User: The target is a STAS domain-containing protein from Hamadaea: MTPSDFEAWSVAGPDGEVTVFLRGELDLSAGGRARQALLGAITRGGGHLIVDVSNLAFIDATGVRDLMTAQLAAEAAGQPMRVIGAQGIVATVLRLLQFVDDADASSVPPQPPARRRGSS

The starting binder is a nanobody: EVQLVESGGGLVQPGGSLRLSCVGSGRTLSDYSLGWYRQAPGQEPEFLARIFANGFTNYADSVKGRFTISRDLAKSTVYLQMDYLKPEDTAVYYCNAVDIDTFRQAWGQGTQVTVSS

Predicted complex (target, then binder):
Amino acid sequence: MTPSDFEAWSVAGPDGEVTVFLRGELDLSAGGRARQALLGAITRGGGHLIVDVSNLAFIDATGVRDLMTAQLAAEAAGQPMRVIGAQGIVATVLRLLQFVDDADASSVPPQPPARRRGSS
Amino acid sequence: EVQLVESGGGLVQPGGSLRLSCVGSGRTLSDYSLGWYRQAPGQEPEFLARIFANGFTNYADSVKGRFTISRDLAKSTVYLQMDYLKPEDTAVYYCNAVDIDTFRQAWGQGTQVTVSS
Repeated sequence: MTPSDFEAWSVAGPDGEVTVFLRGELDLSAGGRARQALLGAITRGGGHLIVDVSNLAFIDATGVRDLMTAQLAAEAAGQPMRVIGAQGIVATVLRLLQFVDDADASSVPPQPPARRRGSS
Repeated sequence: EVQLVESGGGLVQPGGSLRLSCVGSGRTLSDYSLGWYRQAPGQEPEFLARIFANGFTNYADSVKGRFTISRDLAKSTVYLQMDYLKPEDTAVYYCNAVDIDTFRQAWGQGTQVTVSS
């Protein structure tokens, strides 16, 4: 089976903002291209880093680690990183790990087990 | 499966501090994203802080600057240092672990924190 195509590119915005777009499946087959695009955007920075994942169909542990690397680098550079547009399974994973605050209204945050109560 | 046990909750005056601990057993914590949540009676659970396997931390805006998550992997423990506590911080505090390879979760039993004069 042919691996899915993965693309990452960036667009400069106002006030030093850079948006990095990720498309396809973000896993090992992406070959580090997401990480390279994200880190490159940080070195060009001055403003916010926006990561648009609206066209991302899938993410696994490798992809999560790429985002973690970028977040740490962005924090070290003093450049807030924000992930937007998550859908489907990507939204579920990113919400679970608190990568997104309000990217979409579709995911429910993790819920602790109900506490056991004594009966009256 | 990792098993989590919280401790360190209690009664504290406004402006005070507490340090919560969460000890993991059954598996090492090195491959887990580790977090703290709280739930007050009649409220939805609230995310507070998370520390990723690579050391990155993320905080809810409501606690940023007052709460600090940290971990000691050798002791299989994650901590939440809570400073400048307010009555609205009163809740049961839960430790959470997410296996970043499988996205499966584990929760502790919770520890009560009460902030009252």

How does it sit on the target?

Expert: Every structure and outcome here comes from prediction, with no binding measured. Residues are numbered sequentially along each chain, not by an antibody scheme.

The binder's CDR2 lies against a helical face bearing target Met68, Gln71 and Leu72, and reaches target Leu97, Gln98 and Phe99. CDR3 covers target Val64, Val93, Leu96 and Leu97, while its Asp101 forms a salt bridge with target Arg65. Framework residues, including Pro45 and Trp107, meet the proline-rich loop at target positions 110 to 113. This design is the initial baseline.

User: What happens with Phe52→Tyr in CDR2 and Gln105→Tyr in CDR3?

Expert: The candidate ranks far lower. In the baseline, Phe52 nestles among target Met68, Leu97 and Phe99, and Gln105 rests on target Leu96. The edits add a hydroxyl to a greasy patch and a bulky ring to CDR3, but no reliable pose emerges to show which matters.

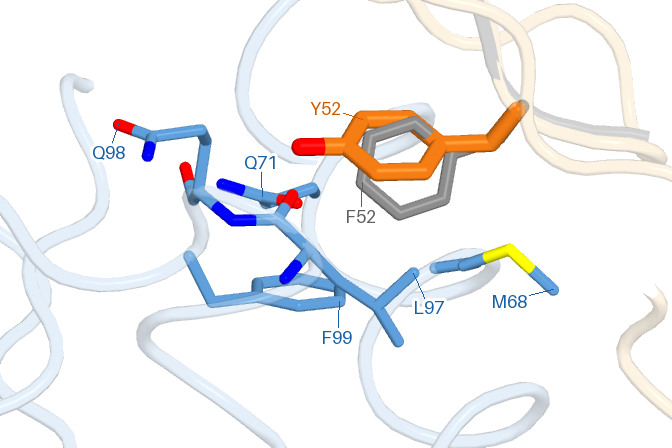
Phe52→Tyr overlaid on the baseline pose near target Met68, Leu97 and Phe99, with the old side chain gray, the new one orange and target residues blue. Each close-up shows one of several predicted models, with close polar atoms joined by dashes; the description keeps to bonds found in a majority of the models.

User: And Asn54→Asp with Phe56→Pro, both in CDR2?

Expert: These are predicted to impair binding severely. Asn54 hydrogen-bonds to the backbone of target Met68, and Phe56 covers target Gln71, Leu72 and Glu75. The new pose is uncertain, but aspartate lacks asparagine's donor group, and proline gives up the aromatic face while constraining the backbone.

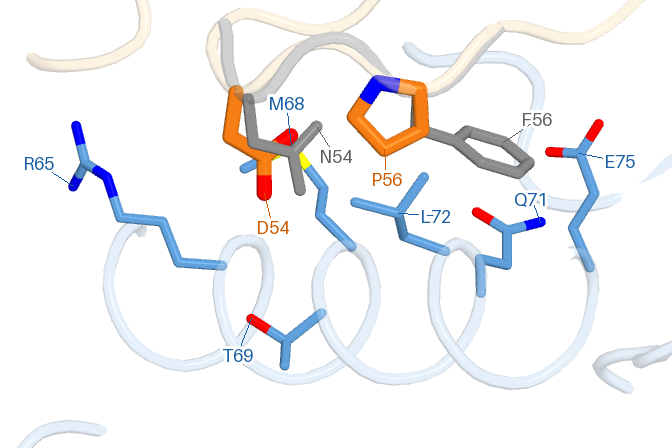
Asn54→Asp and Phe56→Pro overlaid on the baseline pose beside target Met68, Gln71 and Leu72.

User: What about Arg50→Phe in CDR2 and Val98→Ala in CDR3?

Expert: The predicted complex is strongly destabilized, with no settled arrangement. Both original residues touch target Leu97, and Val98 also meets target Leu96. Alanine may leave a gap there, and a rigid ring may substitute poorly for flexible arginine.

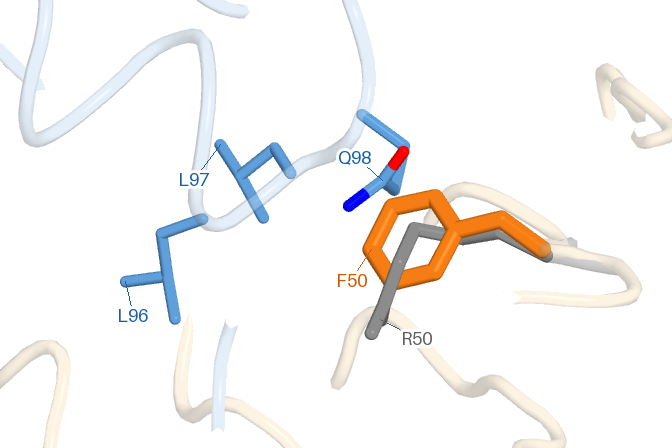
Arg50→Phe overlaid on the baseline pose near target Leu96, Leu97 and Gln98.

User: Suppose Arg50→Ala comes with Ser33→Gly in CDR1?

Expert: That ranks far lower too. Ser33 only grazes target Leu97, whereas Arg50 lies against it. The candidate cannot be placed reliably. Losing arginine's long side chain could explain both results at position 50, though neither edit there stands alone.

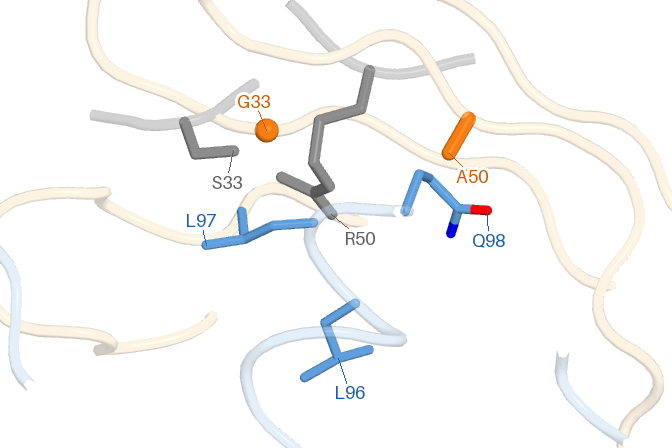
Arg50→Ala and Ser33→Gly near target Leu96, Leu97 and Gln98.

User: How do Phe52→Trp and Gln105→Pro fare?

Expert: They are predicted to impair binding. Tryptophan may crowd the space Phe52 fills between target Met68 and Phe99, while proline may distort CDR3 beside target Leu96. Without a trustworthy pose, both remain guesses.

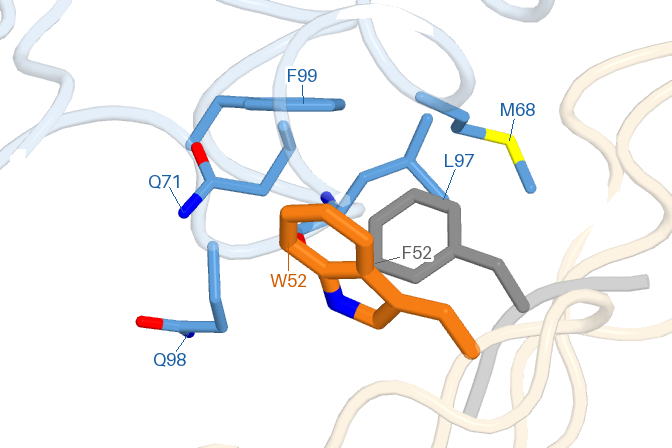
Phe52→Trp among target Met68, Leu97 and Phe99.

User: What do Asn58→Asp in CDR2 and Val98→Ile do?

Expert: The candidate ranks much lower, and its placement is unclear. Asn58 hydrogen-bonds to the backbone of target Gln98, a bond aspartate may be unable to keep. Isoleucine adds a carbon where Val98 may already fit snugly against target Leu96 and Leu97.

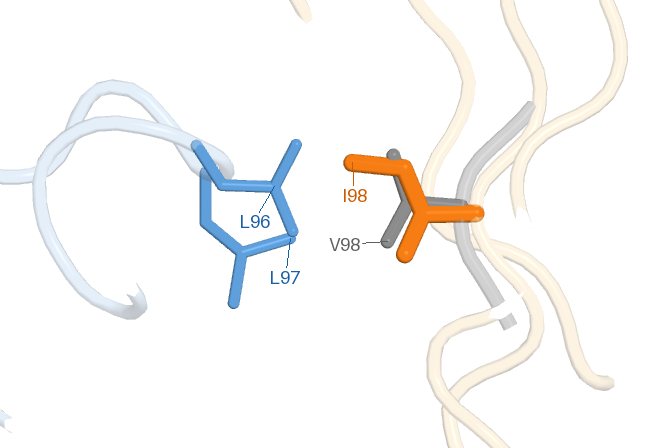
Val98→Ile overlaid on the baseline pose beside target Leu96 and Leu97.

User: And Asn54→Ile with Phe56→Trp?

Expert: This pair is predicted to improve binding and becomes the baseline. Ile54 gives up the backbone hydrogen bond but touches both target Met68 and Leu72. Trp56 keeps target Gln71 and Leu72 and trades target Glu75 for Phe99, a more natural partner for a large ring. In CDR3, Ile100 shifts from target Arg65 to Ala61 and Leu97. This candidate alone cannot apportion the credit.

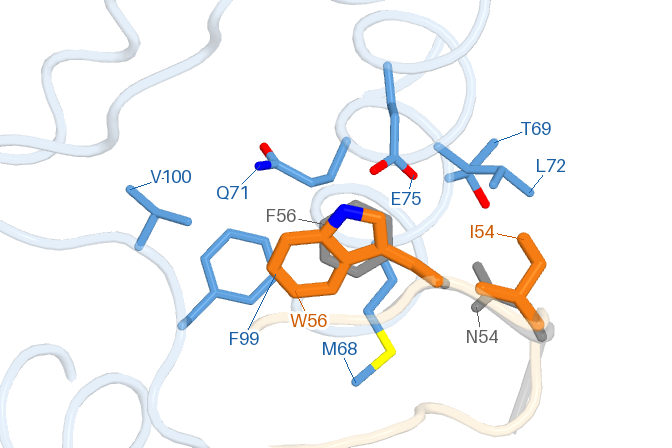
Phe56→Trp and Asn54→Ile near target Met68, Gln71, Leu72 and Phe99.

User: What if Ile54→Asn restores the original residue?

Expert: It ranks far higher and is carried forward. Asn54 regains the hydrogen bond to the backbone of target Met68 while still touching that residue and target Leu72. The design now differs from the start only by Trp56, so tryptophan accounts for the earlier gain, and isoleucine holds it back, probably by lacking that bond.

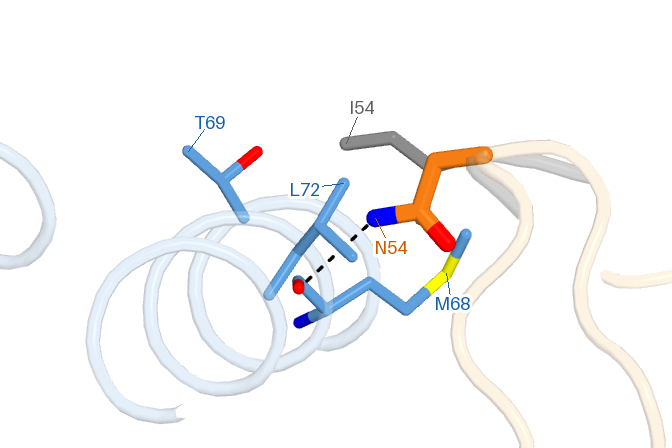
Ile54→Asn beside target Met68, Thr69 and Leu72.

User: From there, what about Asp31→Asn in CDR1 with Phe52→Tyr?

Expert: A large loss of binding is predicted. Asp31 has no consistent target partner, whereas Phe52 sits amid target Met68, Leu97 and Phe99. That makes tyrosine the likelier cause, though the pose is too uncertain to tell.

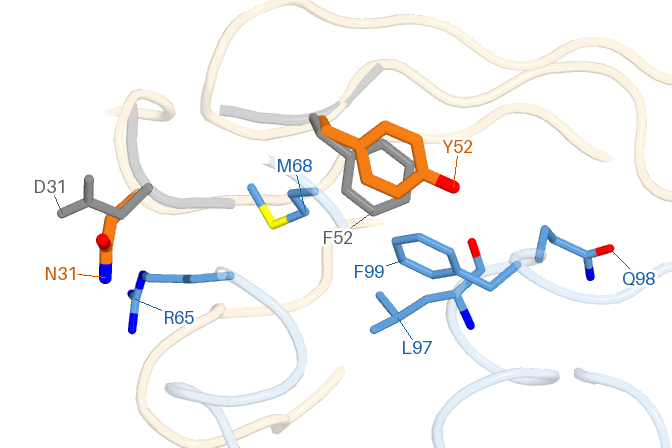
Phe52→Tyr and Asp31→Asn overlaid on the baseline pose near target Arg65, Met68 and Phe99.

User: And Asp31→Asn with Gln105→Glu?

Expert: This candidate ranks lower. Asn31 gains a hydrogen bond to target Arg65, and Glu105 leans on target Leu96, which glutamine only brushes in this baseline. However, framework Gln109 loses its backbone hydrogen bond to target Arg115. Placing a charge against leucine may also be costly.

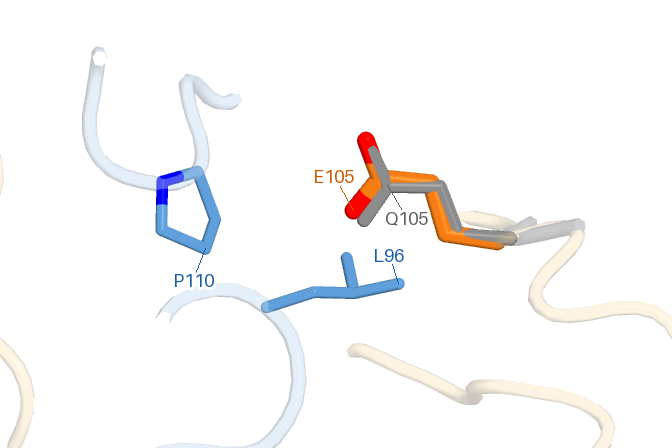
Gln105→Glu near target Leu96 and Pro110.

User: What does Phe52→Tyr do alone?

Expert: It is predicted to destabilize the complex greatly. Tyr52 keeps phenylalanine's contacts with target Met68, Leu97 and Phe99 and adds a hydrogen bond to the backbone of target Leu97. The contacts do not explain the drop; perhaps this loop accommodates the hydroxyl only with strain.

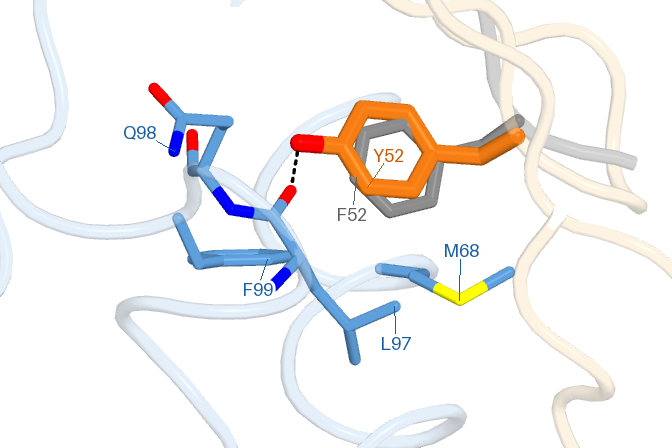
Phe52→Tyr among target Met68, Leu97, Gln98 and Phe99.

User: How about Asp101→Asn and Phe103→Asn in CDR3?

Expert: Together they rank far lower, leaving no dependable pose. One removes the charge that pairs with target Arg65. The other replaces the ring covering target Asp60, Val64 and Val93 with a small polar group. Either loss could matter.

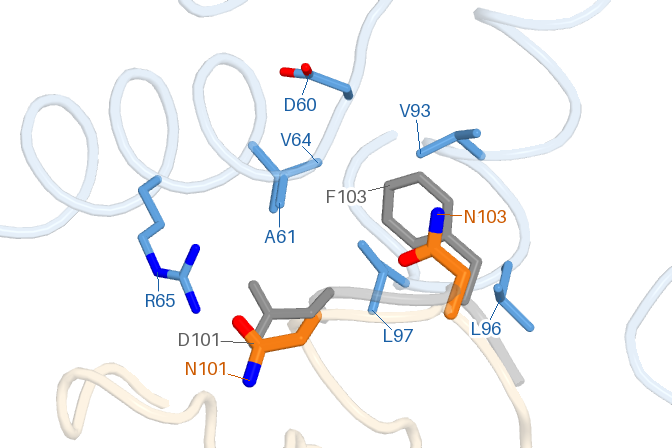
Phe103→Asn and Asp101→Asn overlaid on the baseline pose near target Val64, Arg65 and Val93.

User: And Ile100→Val with Phe103→Tyr?

Expert: Predicted binding is badly impaired. Ile100 lies against target Ala61, Val64 and Leu97, and valine offers less surface to cover them. Tyrosine brings a hydroxyl into Phe103's largely nonpolar surroundings. These are inferences, since the binder finds no clear position.

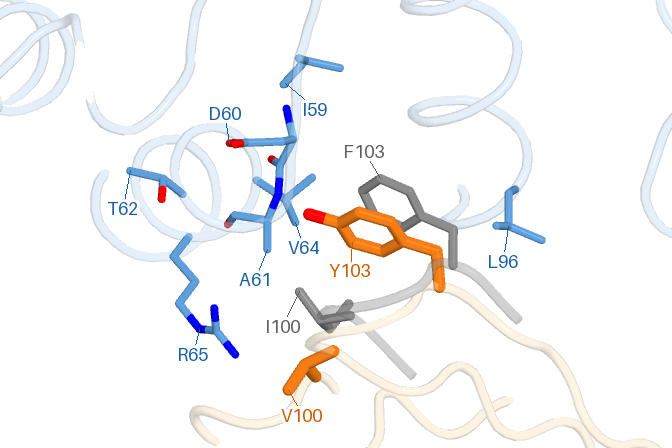
Phe103→Tyr and Ile100→Val overlaid on the baseline pose near target Asp60, Ala61 and Val64.

User: What about Ile100→Phe with Phe103→His?

Expert: The ranking again falls steeply, and the docking is unresolved. Phenylalanine may be too bulky for Ile100's place beside target Val64, and histidine too polar to replace Phe103 over target Val93.

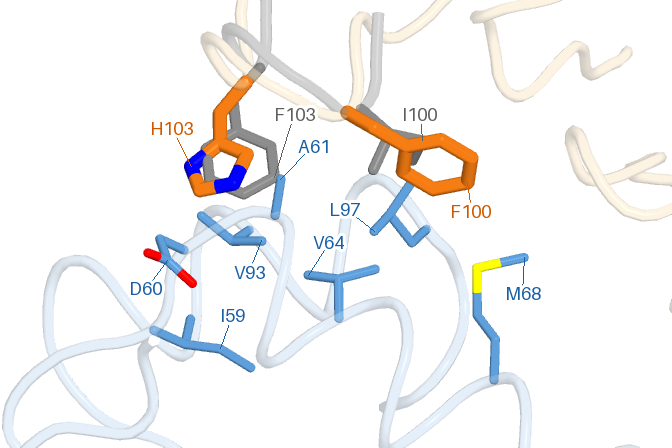
Phe103→His and Ile100→Phe near target Val64, Val93 and Leu97.

User: What happens when Phe52→Tyr comes with Ala53→Pro in CDR2?

Expert: The pair is predicted to stabilize the complex and becomes the baseline. Pro53 presses on target Met68, which alanine hardly reaches. Tyr52 stays against target Met68 and Phe99 and swaps packing on target Leu97 for a hydrogen bond to its backbone, while Phe103 now reaches that leucine. Since tyrosine alone ranks far lower, proline makes the difference, possibly by setting the loop in a shape that suits the hydroxyl. Proline without tyrosine is untested.

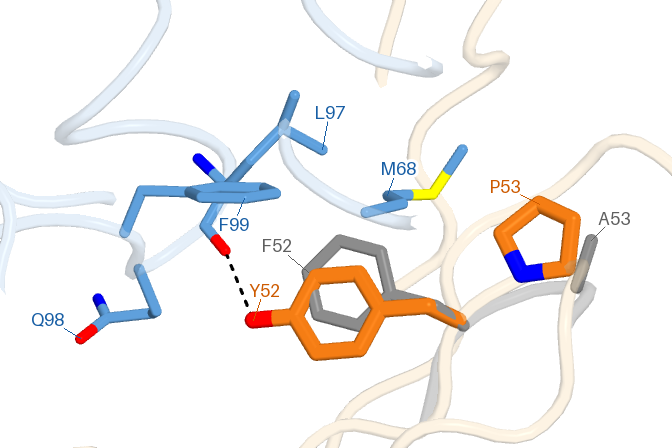
Phe52→Tyr and Ala53→Pro near target Met68, Leu97 and Phe99.

User: And Trp56→Leu with Asn58→Lys?

Expert: The candidate ranks about level, so the baseline stays. Leu56 keeps target Gln71 and Leu72 but loses target Phe99. Lys58 reaches that phenylalanine, retains the bond to the backbone of target Gln98 and adds one to target Gln71. The longer lysine may make up for the missing ring.

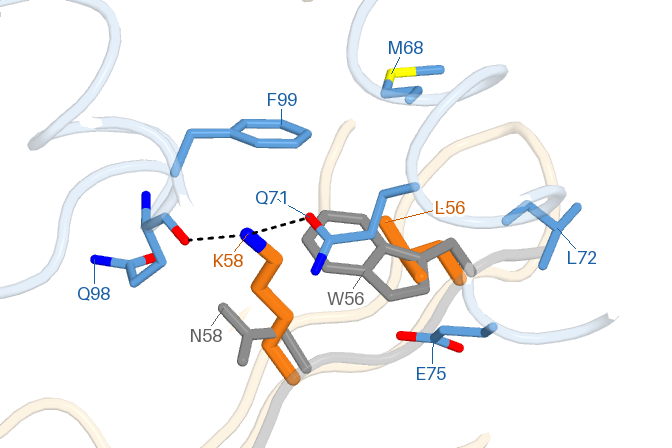
Trp56→Leu and Asn58→Lys near target Gln71, Leu72, Gln98 and Phe99.

User: What if Trp56→Leu is paired with Gln105→Glu?

Expert: That is predicted to impair binding. Both new residues keep their predecessors' partners: target Gln71, Leu72 and Phe99 for Leu56, and target Leu96 for Glu105. Elsewhere, Tyr52 gains contacts, but Asn54 stops packing against target Met68 and Phe103 leaves target Leu97. Both Glu105 candidates rank lower, which casts suspicion on the charge without isolating it.

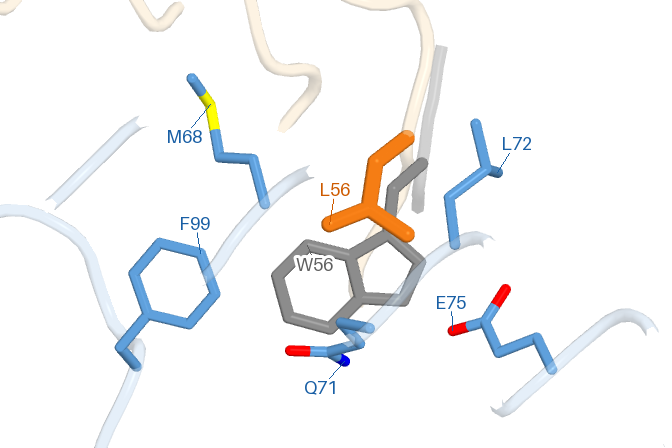
Trp56→Leu beside target Gln71, Leu72 and Phe99.

User: How do Asn54→Asp and Phe103→Ile fare?

Expert: They rank far lower. Asp54 still touches target Met68 but loses the backbone hydrogen bond and target Leu72. Ile103 holds only target Val93, giving up target Asp60, Val64 and Leu97. A new hydrogen bond from Trp56 to target Glu75 apparently cannot compensate.

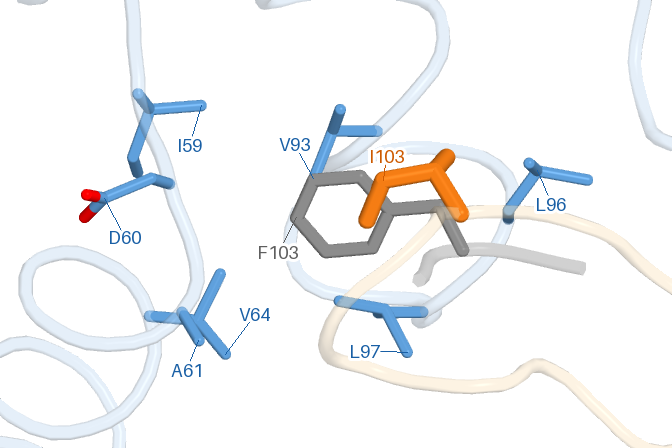
Phe103→Ile near target Asp60, Val64, Val93 and Leu97.

User: Which design is best overall?

Expert: The one carrying Phe52→Tyr, Ala53→Pro and Phe56→Trp ranks far higher than the start, with a confidently predicted interface: EVQLVESGGGLVQPGGSLRLSCVGSGRTLSDYSLGWYRQAPGQEPEFLARIYPNGWTNYADSVKGRFTISRDLAKSTVYLQMDYLKPEDTAVYYCNAVDIDTFRQAWGQGTQVTVSS

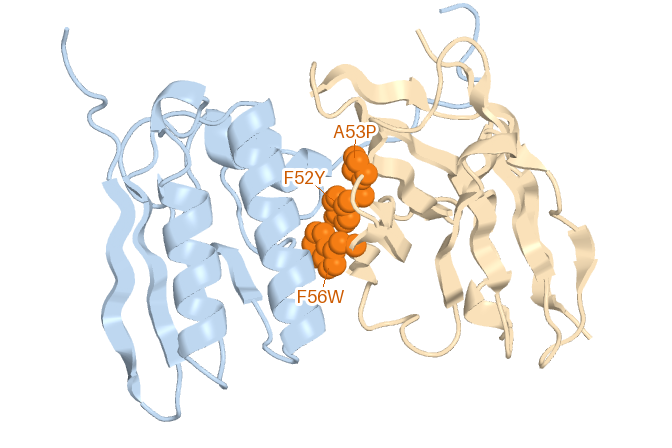
The final complex, with the target pale blue, the binder pale orange and side chains that differ from the start as orange spheres.

User: So what does this target want from a binder?

Expert: The predictions favor nonpolar cover for target Met68, Leu72, Leu97 and Phe99, combined with hydrogen bonds to nearby backbone. In CDR2, that means a large ring at 56, asparagine at 54 and Tyr52 only alongside Pro53. Position 58 seems to need a hydrogen-bond donor, and Lys58 with Leu56 is a comparable alternative.

In CDR3, they favor keeping Val98, Ile100 and Phe103 over the target's valines and leucines, and Asp101 opposite target Arg65. Those positions, like Arg50, change only in paired edits, so their individual weights are uncertain. Framework Pro45 and Trp107 remain against the target's proline-rich loop, untested.

The predictions disfavor isoleucine at 54 and, more tentatively, acidic residues at 54, 58 or 105, proline at 56 or 105, and smaller or more polar replacements for Phe103. An extra hydrogen bond alone does not guarantee better predicted binding.